The target was bacterial uS5, a protein of the small ribosomal subunit. Its site combined a stretch of β-strand, offering backbone groups and hydrophobic side chains, with the nonpolar start of a neighboring helix.

Target sequence: MQKNNHNEEIEKEFEEVIVNIGRVTKVVKGGRRFRFTALVVIGDRKGTVGYGFGKAKEVPDAIKKAVDDAHKNLVKVNIKGTTIAHDIEHKFNASRIVLRPASEGTGVIAGGAARPVLELAGIQDVLSKSIGSNNPNNLVRATIQALTRIKA

Starting minibinder, 91 residues: SNSGGGGEDILSPEESVELAKEFLDQAIEVLKLPRNEKSHKKLRKVYDSFMIFLKFLSRNYEEKAKEVRAYMEENKKEVEEIIKYYKELTQ

Modelled complex:
């Protein structure tokens, strides 16, 4: 029998943060119809974090789809103590994120969609700055990509 | 691409408050229905949606979350009954 590749289903639950909820509105016979969109970040606060996107007619279903999607996009992040090992700067589309190590007790200094990524990755102390677009989708991706480039 | 691929809208904090209130109103209406499989499913759907918006607002727009919590207080009796009913369904 093949080894169960779903070990994660029985080990622990990831923390989930809803970064954004959107709506696609379509006017149809009988009124308006909506599909909700959800952008979710998940992480174990121990160096594993991911994001996902979902779309559905009902909000809980959009969230579920986004969480399922996020589990397919998990990455490992190198954390040094409570912070990151070095400065990193990364751009995705029009969103640029700058991350810098911070001393214990600083906290996660971040705005917008970058904050849940850093927190759920397990970083407790970090300085961050977003430059350019604060579009949540781009900022989440830029932040995760920056984290994957941090060396141990 | 432009997120306006036909009508996708970012929900404003104000719109999120309105939707949260609408979902709570729908949950209150479920209290008036006979308790059966259909009403159980409806309660789960609308109350889950309500709690999702409240959680989202509480994390991102605290002042707007306070507006929703104030609306819950205006309907305290019904909210308490909804929570009791929901707990029975989900254990």
């Amino acid at each position: 029998m093949q080894k169960n590749n779903h070990n994660e289903e029985i080990e622990k639950e990831f923390e989930e943060v809803i970064v954004n909820i959107g709506r696609v509105t379509k006017v149809v016979k009988g009124g308006r119809r909506f599909r909700f969109t959800a952008l979710v970040v998940i992480g174990d606060r121990k160096g594993t974090v991911g994001y996902g996107f979902g779309k559905a007619k009902e909000v809980p279903d959009a969230i579920k789809k986004a969480v399922d999607d996020a589990h397919k996009n998990l990455v490992k992040v190198n954390i040094k103590g409570t912070t990151i090992a070095h400065d990193i700067e990364h751009k995705f589309n029009a969103s640029r994120i700058v991350l810098r190590p911070a001393s214990e007790g600083t906290g996660v200094i971040a705005g917008g969609a970058a904050r849940p990524v850093l927190e759920l990755a397990g970083i407790q102390d970090v300085l961050s700055k977003s430059i350019g677009s604060n579009n949540p989708n781009n900022l989440v991706r830029a932040t995760i990509q920056a984290l994957t480039r941090i060396k141990a | 691409s432009n997120s306006g691929g036909g009508g996708e809208d970012i929900l404003s904090p104000e719109e999120s408050v309105e939707l949260a209130k609408e979902f709570l109103d729908q949950a209150i209406e479920v209290l008036k229905l006979p308790r059966n499989e259909k009403s159980h499913k409806k309660l789960r759907k609308v109350y889950d949606s309500f709690m999702i918006f409240l959680k989202f607002l509480s994390r991102n727009y605290e002042e707007k979350a306070k507006e929703v919590r104030a609306y819950m207080e205006e309907n305290k009796k019904e909210v308490e009954e909804i929570i009791k009913y929901y707990k029975e369904l989900t254990q």

All structures and binding changes described here were computed, and none was observed experimentally.

At the start, the binder's second helix set Ile52, Phe53 and Phe56 against a target patch that included Ile18, Ile21, Val59 and Pro60, while its N-terminal loop ran beside target Arg23. Each trial was compared with the baseline, the best design up to that point.

The first trial put leucine in place of binder Phe53, and by the model's reckoning the variant bound more weakly than the baseline. Phenylalanine had spanned target Ile21 and Val59, whereas leucine reached only Ile21. New contacts from the binder's first helix to target Phe36 and Arg23 apparently did not compensate.

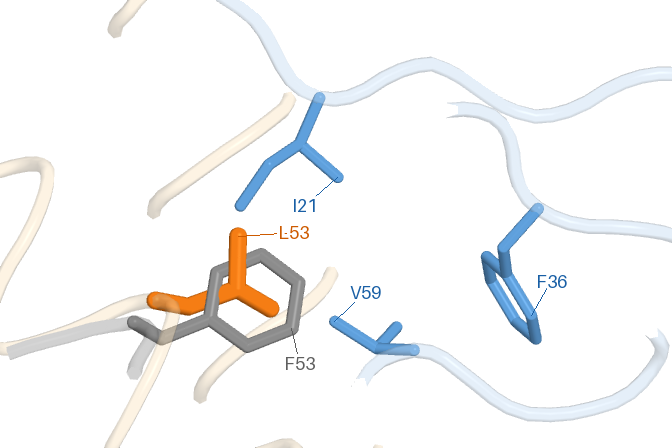
Leucine (new, orange) in place of binder Phe53 (old, gray), with target Ile21, Phe36 and Val59 (blue). Here and below, any dashes link polar atoms that lie close in one sampled model; the text follows the consensus of the predictions, so the two can differ.

Aspartate in place of Glu8, in the binder's loop, was predicted to be affinity-neutral. Glutamate had grazed target Arg23 and Val24, and the shorter acid settled against Val24 without evident benefit.

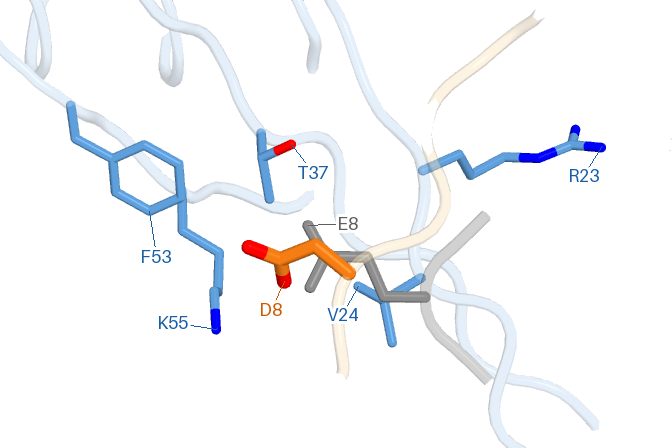
Aspartate in place of binder Glu8, near target Arg23 and Val24.

With tryptophan in place of both Gly7 and Ile52 in the binder, predicted binding worsened sharply. Gly7 had only brushed target Arg23, but Ile52 had nestled among target Val59, Pro60 and Ile63. The variant could not be placed reliably on the target. An indole may be too bulky at 52, though neither mutation was tested alone.

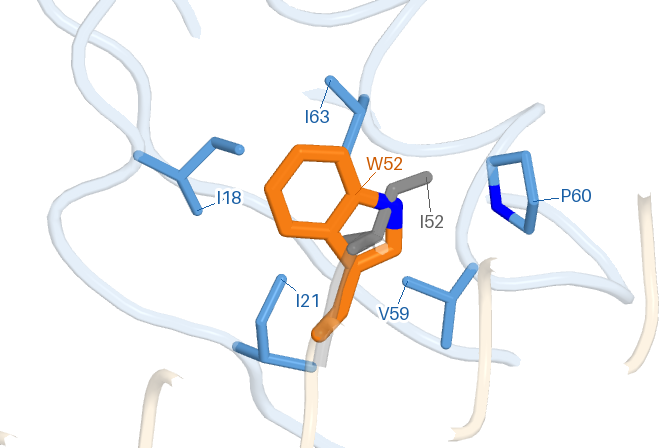
Tryptophan in place of binder Ile52, with target Val59, Pro60 and Ile63.

Serine in place of Gly6 and threonine in place of Arg59 gave, by the model's reckoning, as good a binder as the baseline. Position 6 made no lasting contact either way. Threonine gave up arginine's packing on target Val17 and its salt bridge to target Glu119, suggesting that these were worth little on balance.

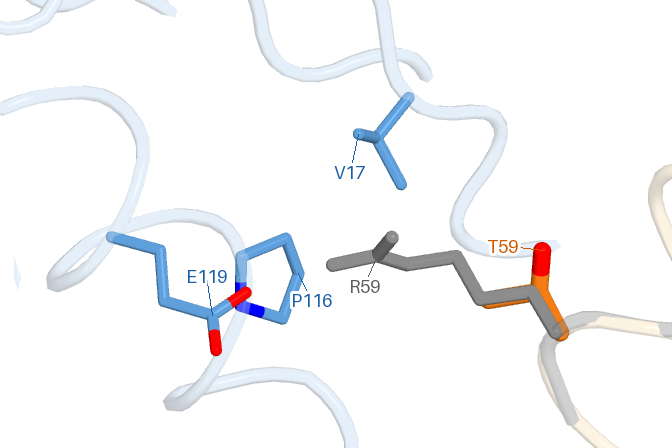
Threonine in place of binder Arg59, with target Val17, Pro116 and Glu119.

Valine in place of binder Glu8 was an affinity-neutral mutation in the model. Like aspartate, it rested on target Val24, and binder Phe23 also met target Phe36. Since acidic and nonpolar residues fared alike, charge seemed unimportant here.

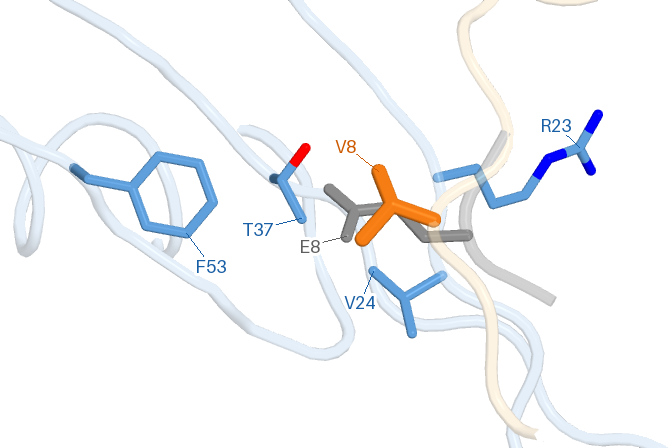
Valine in place of binder Glu8, near target Arg23 and Val24.

For lysine in place of binder Ser49 with glutamine in place of Arg59, the computed verdict was worsened binding. Lysine pressed on target Val59 and Pro60, which serine had hardly reached, and paired with target Glu58. Glutamine lost the salt bridge to target Glu119, but it and binder Asn60 hydrogen-bonded to the backbone of target Ile18. The added contacts did not explain the decline, though lysine may have crowded the site.

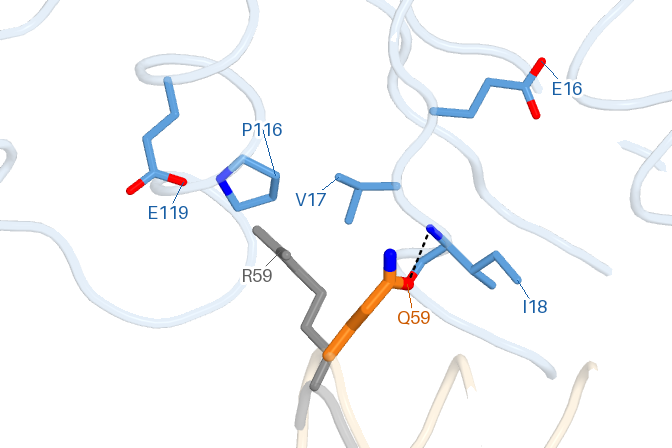
Glutamine in place of binder Arg59, with target Val17, Ile18 and Glu119.

The next trial combined glycine in place of Glu8 with glutamine in place of Arg59, and the model rated this a stronger binder than the baseline. Gly8 only skimmed the target. Gln59 stayed on target Val17 and hydrogen-bonded to the backbone of Glu16 and Ile18, while binder Lys55 and Asn60 also engaged target Ile18. An amide can both donate and accept hydrogen bonds, which suits an exposed strand edge, although its share of the gain was not isolated. Both mutations were carried forward.

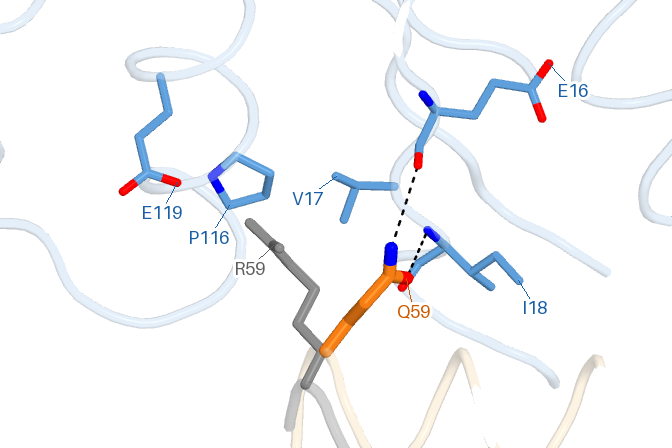
Glutamine in place of binder Arg59, beside target Glu16, Val17 and Ile18.

Glutamate in place of binder Asp9 and methionine in place of Lys45 were together predicted to enhance affinity. In the baseline, both old residues had made only glancing contact. Glu9 formed a backbone-to-backbone hydrogen bond with target Arg23, and the flexible, nonpolar Met45 lay against target Glu58 and Pro60. Either could have helped, and both joined the baseline.

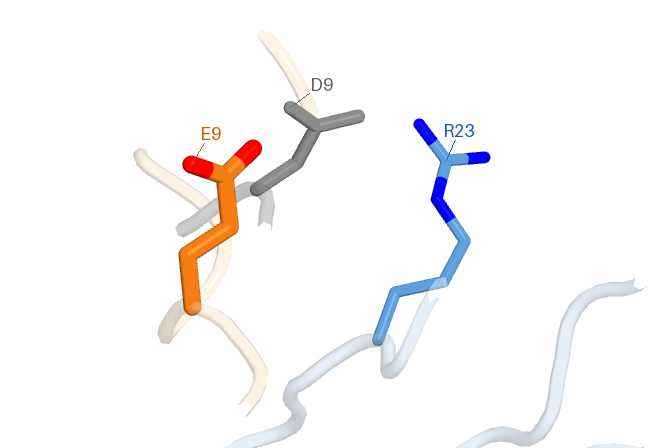
Glutamate in place of binder Asp9, near target Arg23, with the old binder laid onto the new pose.

With leucine in place of binder Ile10 and serine in place of Lys55, modelled binding worsened. Leucine kept isoleucine's contacts with target Asn20 and Pro136. Serine lost lysine's salt bridge to target Glu16 and its packing on Ile18, the more visible cost, though the altered shape at 10 may also have mattered.

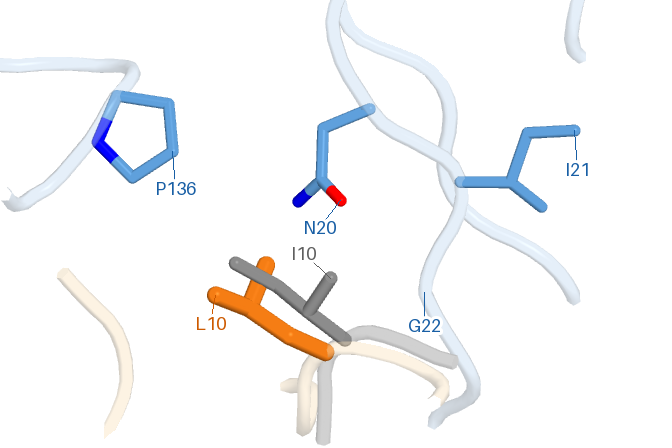
Leucine in place of binder Ile10, with target Asn20 and Pro136.

Asparagine in place of His40 left the binder as good as the baseline, by the model's estimate. Neither residue, at this position early in the second helix, made steady contact with the target.

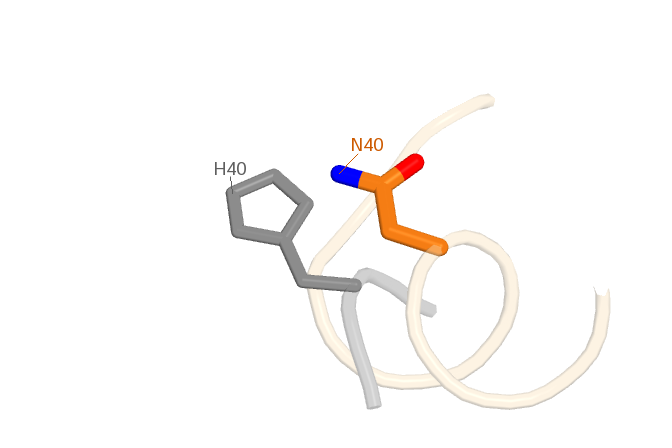
Asparagine in place of binder His40, with no target residue close enough to draw.

Isoleucine in place of binder Gln59 was predicted to reduce affinity greatly. Its side chain could not hydrogen-bond to the backbone of target Glu16 and Ile18, and it found no stable contact instead. Binder Phe56 and Asn60 also let go of target Ile18, so glutamine appeared to anchor this whole end of the helix.

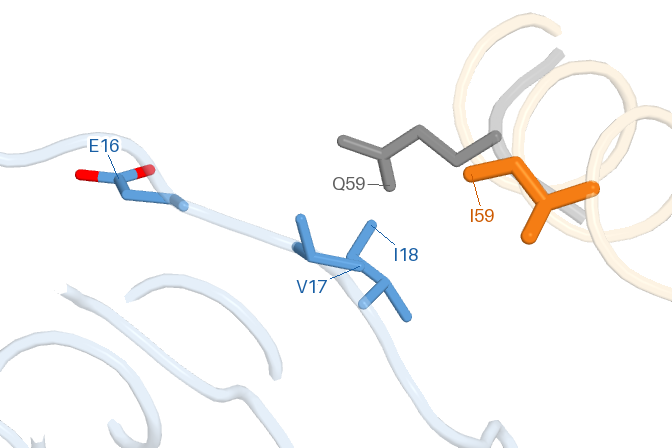
Isoleucine in place of binder Gln59, with target Glu16, Val17 and Ile18.

For histidine in place of binder Phe56 with methionine in place of Gln59, the predicted verdict was poorer binding. Phenylalanine had covered target Ile18, Asn20 and Ile21, but the smaller, more polar ring held only Ile21. Methionine merely brushed target Val17, and the strand hydrogen bonds from binder positions 59 and 60 disappeared. A salt bridge from binder Glu15 to target Arg23 evidently fell short of offsetting this.

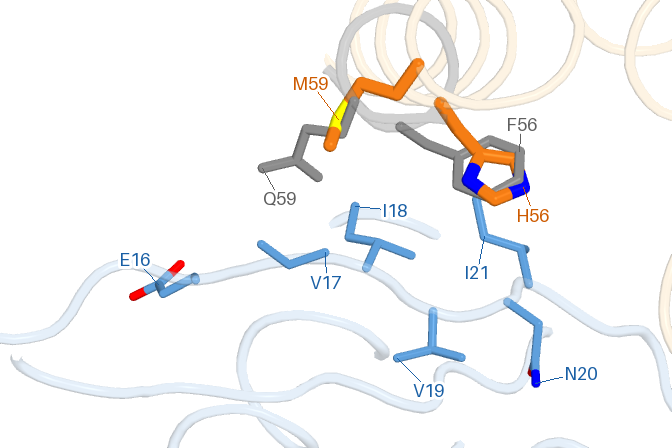
Histidine and methionine in place of binder Phe56 and Gln59, along target Glu16 to Ile21.

Valine in place of Phe23 and leucine in place of Gln59 made a far weaker binder than the baseline in the model. Leucine lacked glutamine's hydrogen bonds, and the binder shifted on the target. In its first helix, Val23 met target Val59 and Pro60, where Phe23 had only grazed target Phe36. Binder Met45 and Asp48 meanwhile came away from Pro60. Either mutation could have driven the rearrangement.

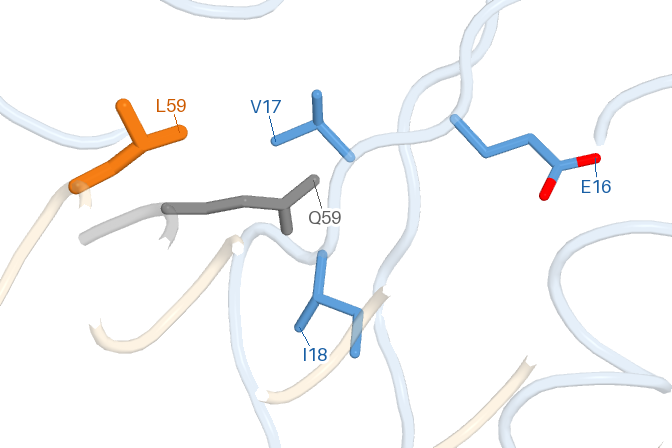
Leucine in place of binder Gln59, with target Glu16, Val17 and Ile18.

Aspartate in place of binder Glu9 with isoleucine in place of Phe56 was computed to be strongly affinity-reducing. Position 9 kept its backbone bond to target Arg23. Isoleucine still touched target Ile18 and Ile21 but missed Asn20, and binder Asn60 lost its bond to the strand, pointing to the missing aromatic ring as the likelier cause.

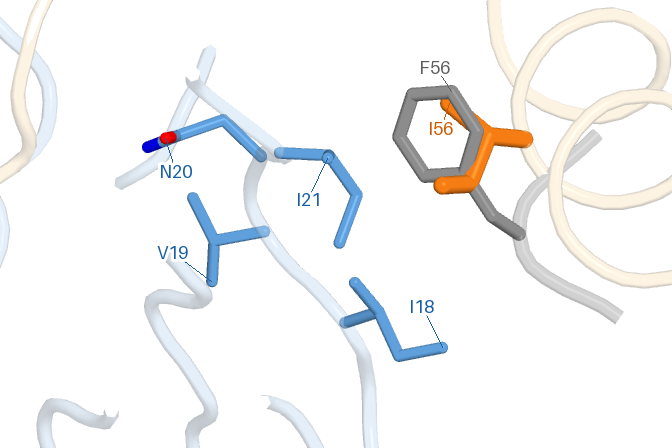
Isoleucine in place of binder Phe56, with target Ile18, Asn20 and Ile21.

With leucine in place of binder Glu9 and phenylalanine in place of Gln59, predicted binding declined. The backbone bond to target Arg23 again survived. Phenylalanine lay on target Val17 and Pro116, but nonpolar contact seemed a poor substitute for glutamine's hydrogen bonds.

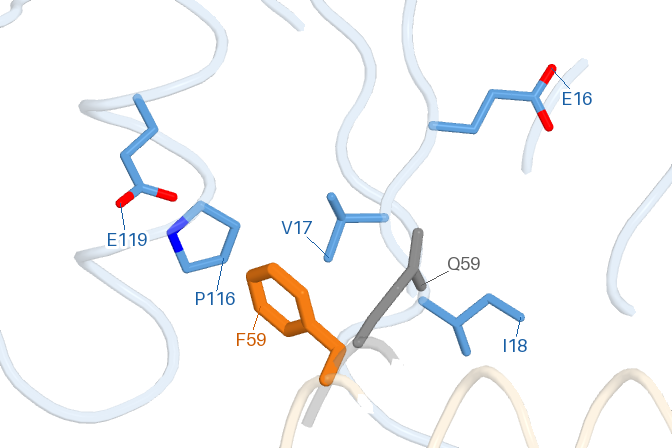
Phenylalanine in place of binder Gln59, with target Val17 and Pro116.

Threonine in place of Ile10 and valine in place of Ser49 gave a much weaker binder than the baseline, by the model's reckoning. Threonine gained a hydrogen bond to target Asn20 but lost Pro136, while valine bore on target Val59 and Pro60, which serine had only skimmed. Lost hydrophobic cover at 10 and crowding at 49 were both plausible causes.

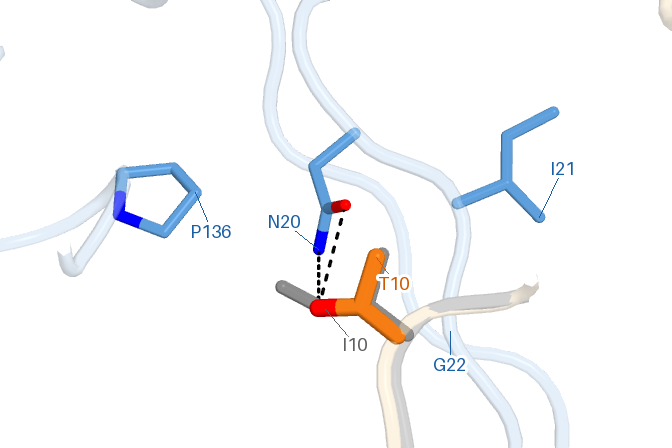
Threonine in place of binder Ile10, with target Asn20 and Pro136.

Valine in place of binder Ile52 was an affinity-enhancing mutation in the model. One carbon smaller, it retained the contacts with target Val59, Pro60 and Ile63, and binder Ser49 now rested on Pro60. The trimmed side chain may have let the helix sit closer. Val52 entered the baseline.

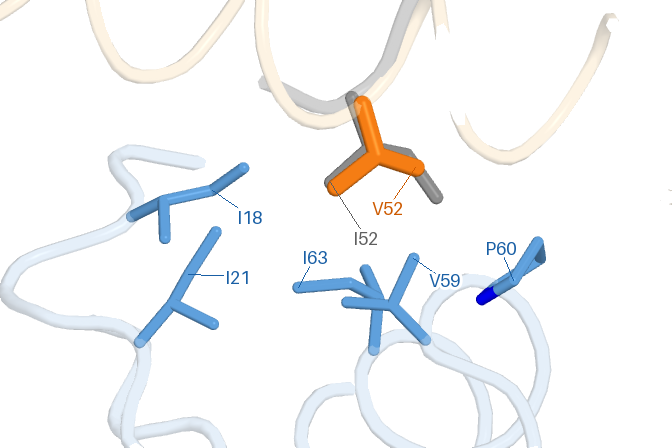
Valine in place of binder Ile52, with target Val59, Pro60 and Ile63.

With arginine in place of binder Lys21 and isoleucine in place of Val52, computed binding worsened. Neither residue at 21 engaged the target. Isoleucine touched the same three residues as valine, but binder Ser49 lost its packing on target Pro60, consistent with the smaller residue fitting better.

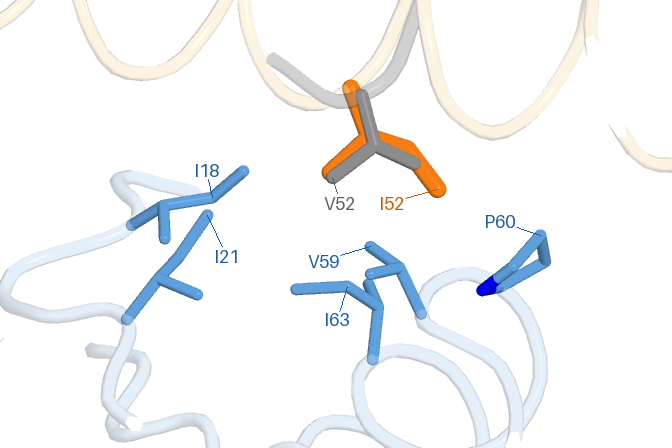
Isoleucine in place of binder Val52, with target Val59, Pro60 and Ile63.

The best design overall differed from the start by Gly8, Glu9, Met45, Val52 and Gln59. It was predicted to bind far better, through a confidently modelled interface.

Final sequence: SNSGGGGGEILSPEESVELAKEFLDQAIEVLKLPRNEKSHKKLRMVYDSFMVFLKFLSQNYEEKAKEVRAYMEENKKEVEEIIKYYKELTQ

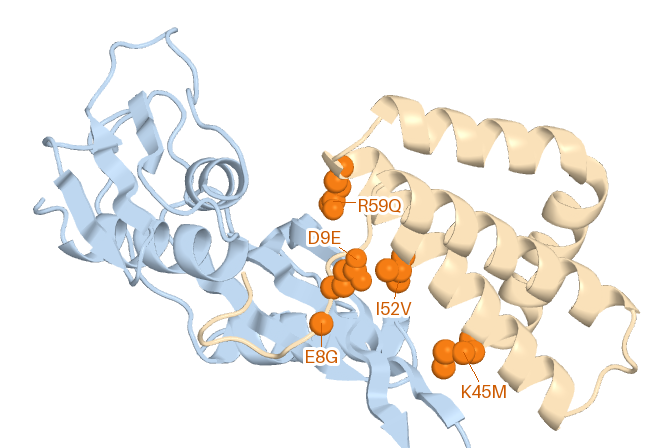
The final complex, with the target pale blue, the binder pale orange and side chains that differ from the start as orange spheres.

The predictions favored a binder that combined a close hydrophobic fit with hydrogen bonds to the target's strand. The fit came from phenylalanines at binder positions 53 and 56, around target Ile21, and a compact valine at 52 against target Val59, Pro60 and Ile63. The hydrogen bonds came from binder Gln59 and Asn60, and from the loop backbone at 9 and 11. Binder Ile10, Met45, Lys55 and a small Ser49 also appeared useful, though only on the evidence of paired mutations, while positions 8 and 40 tolerated the changes tried. The predictions argued against nonpolar residues at 59, smaller replacements for either aromatic ring, and extra bulk at 52 or, less certainly, at 49.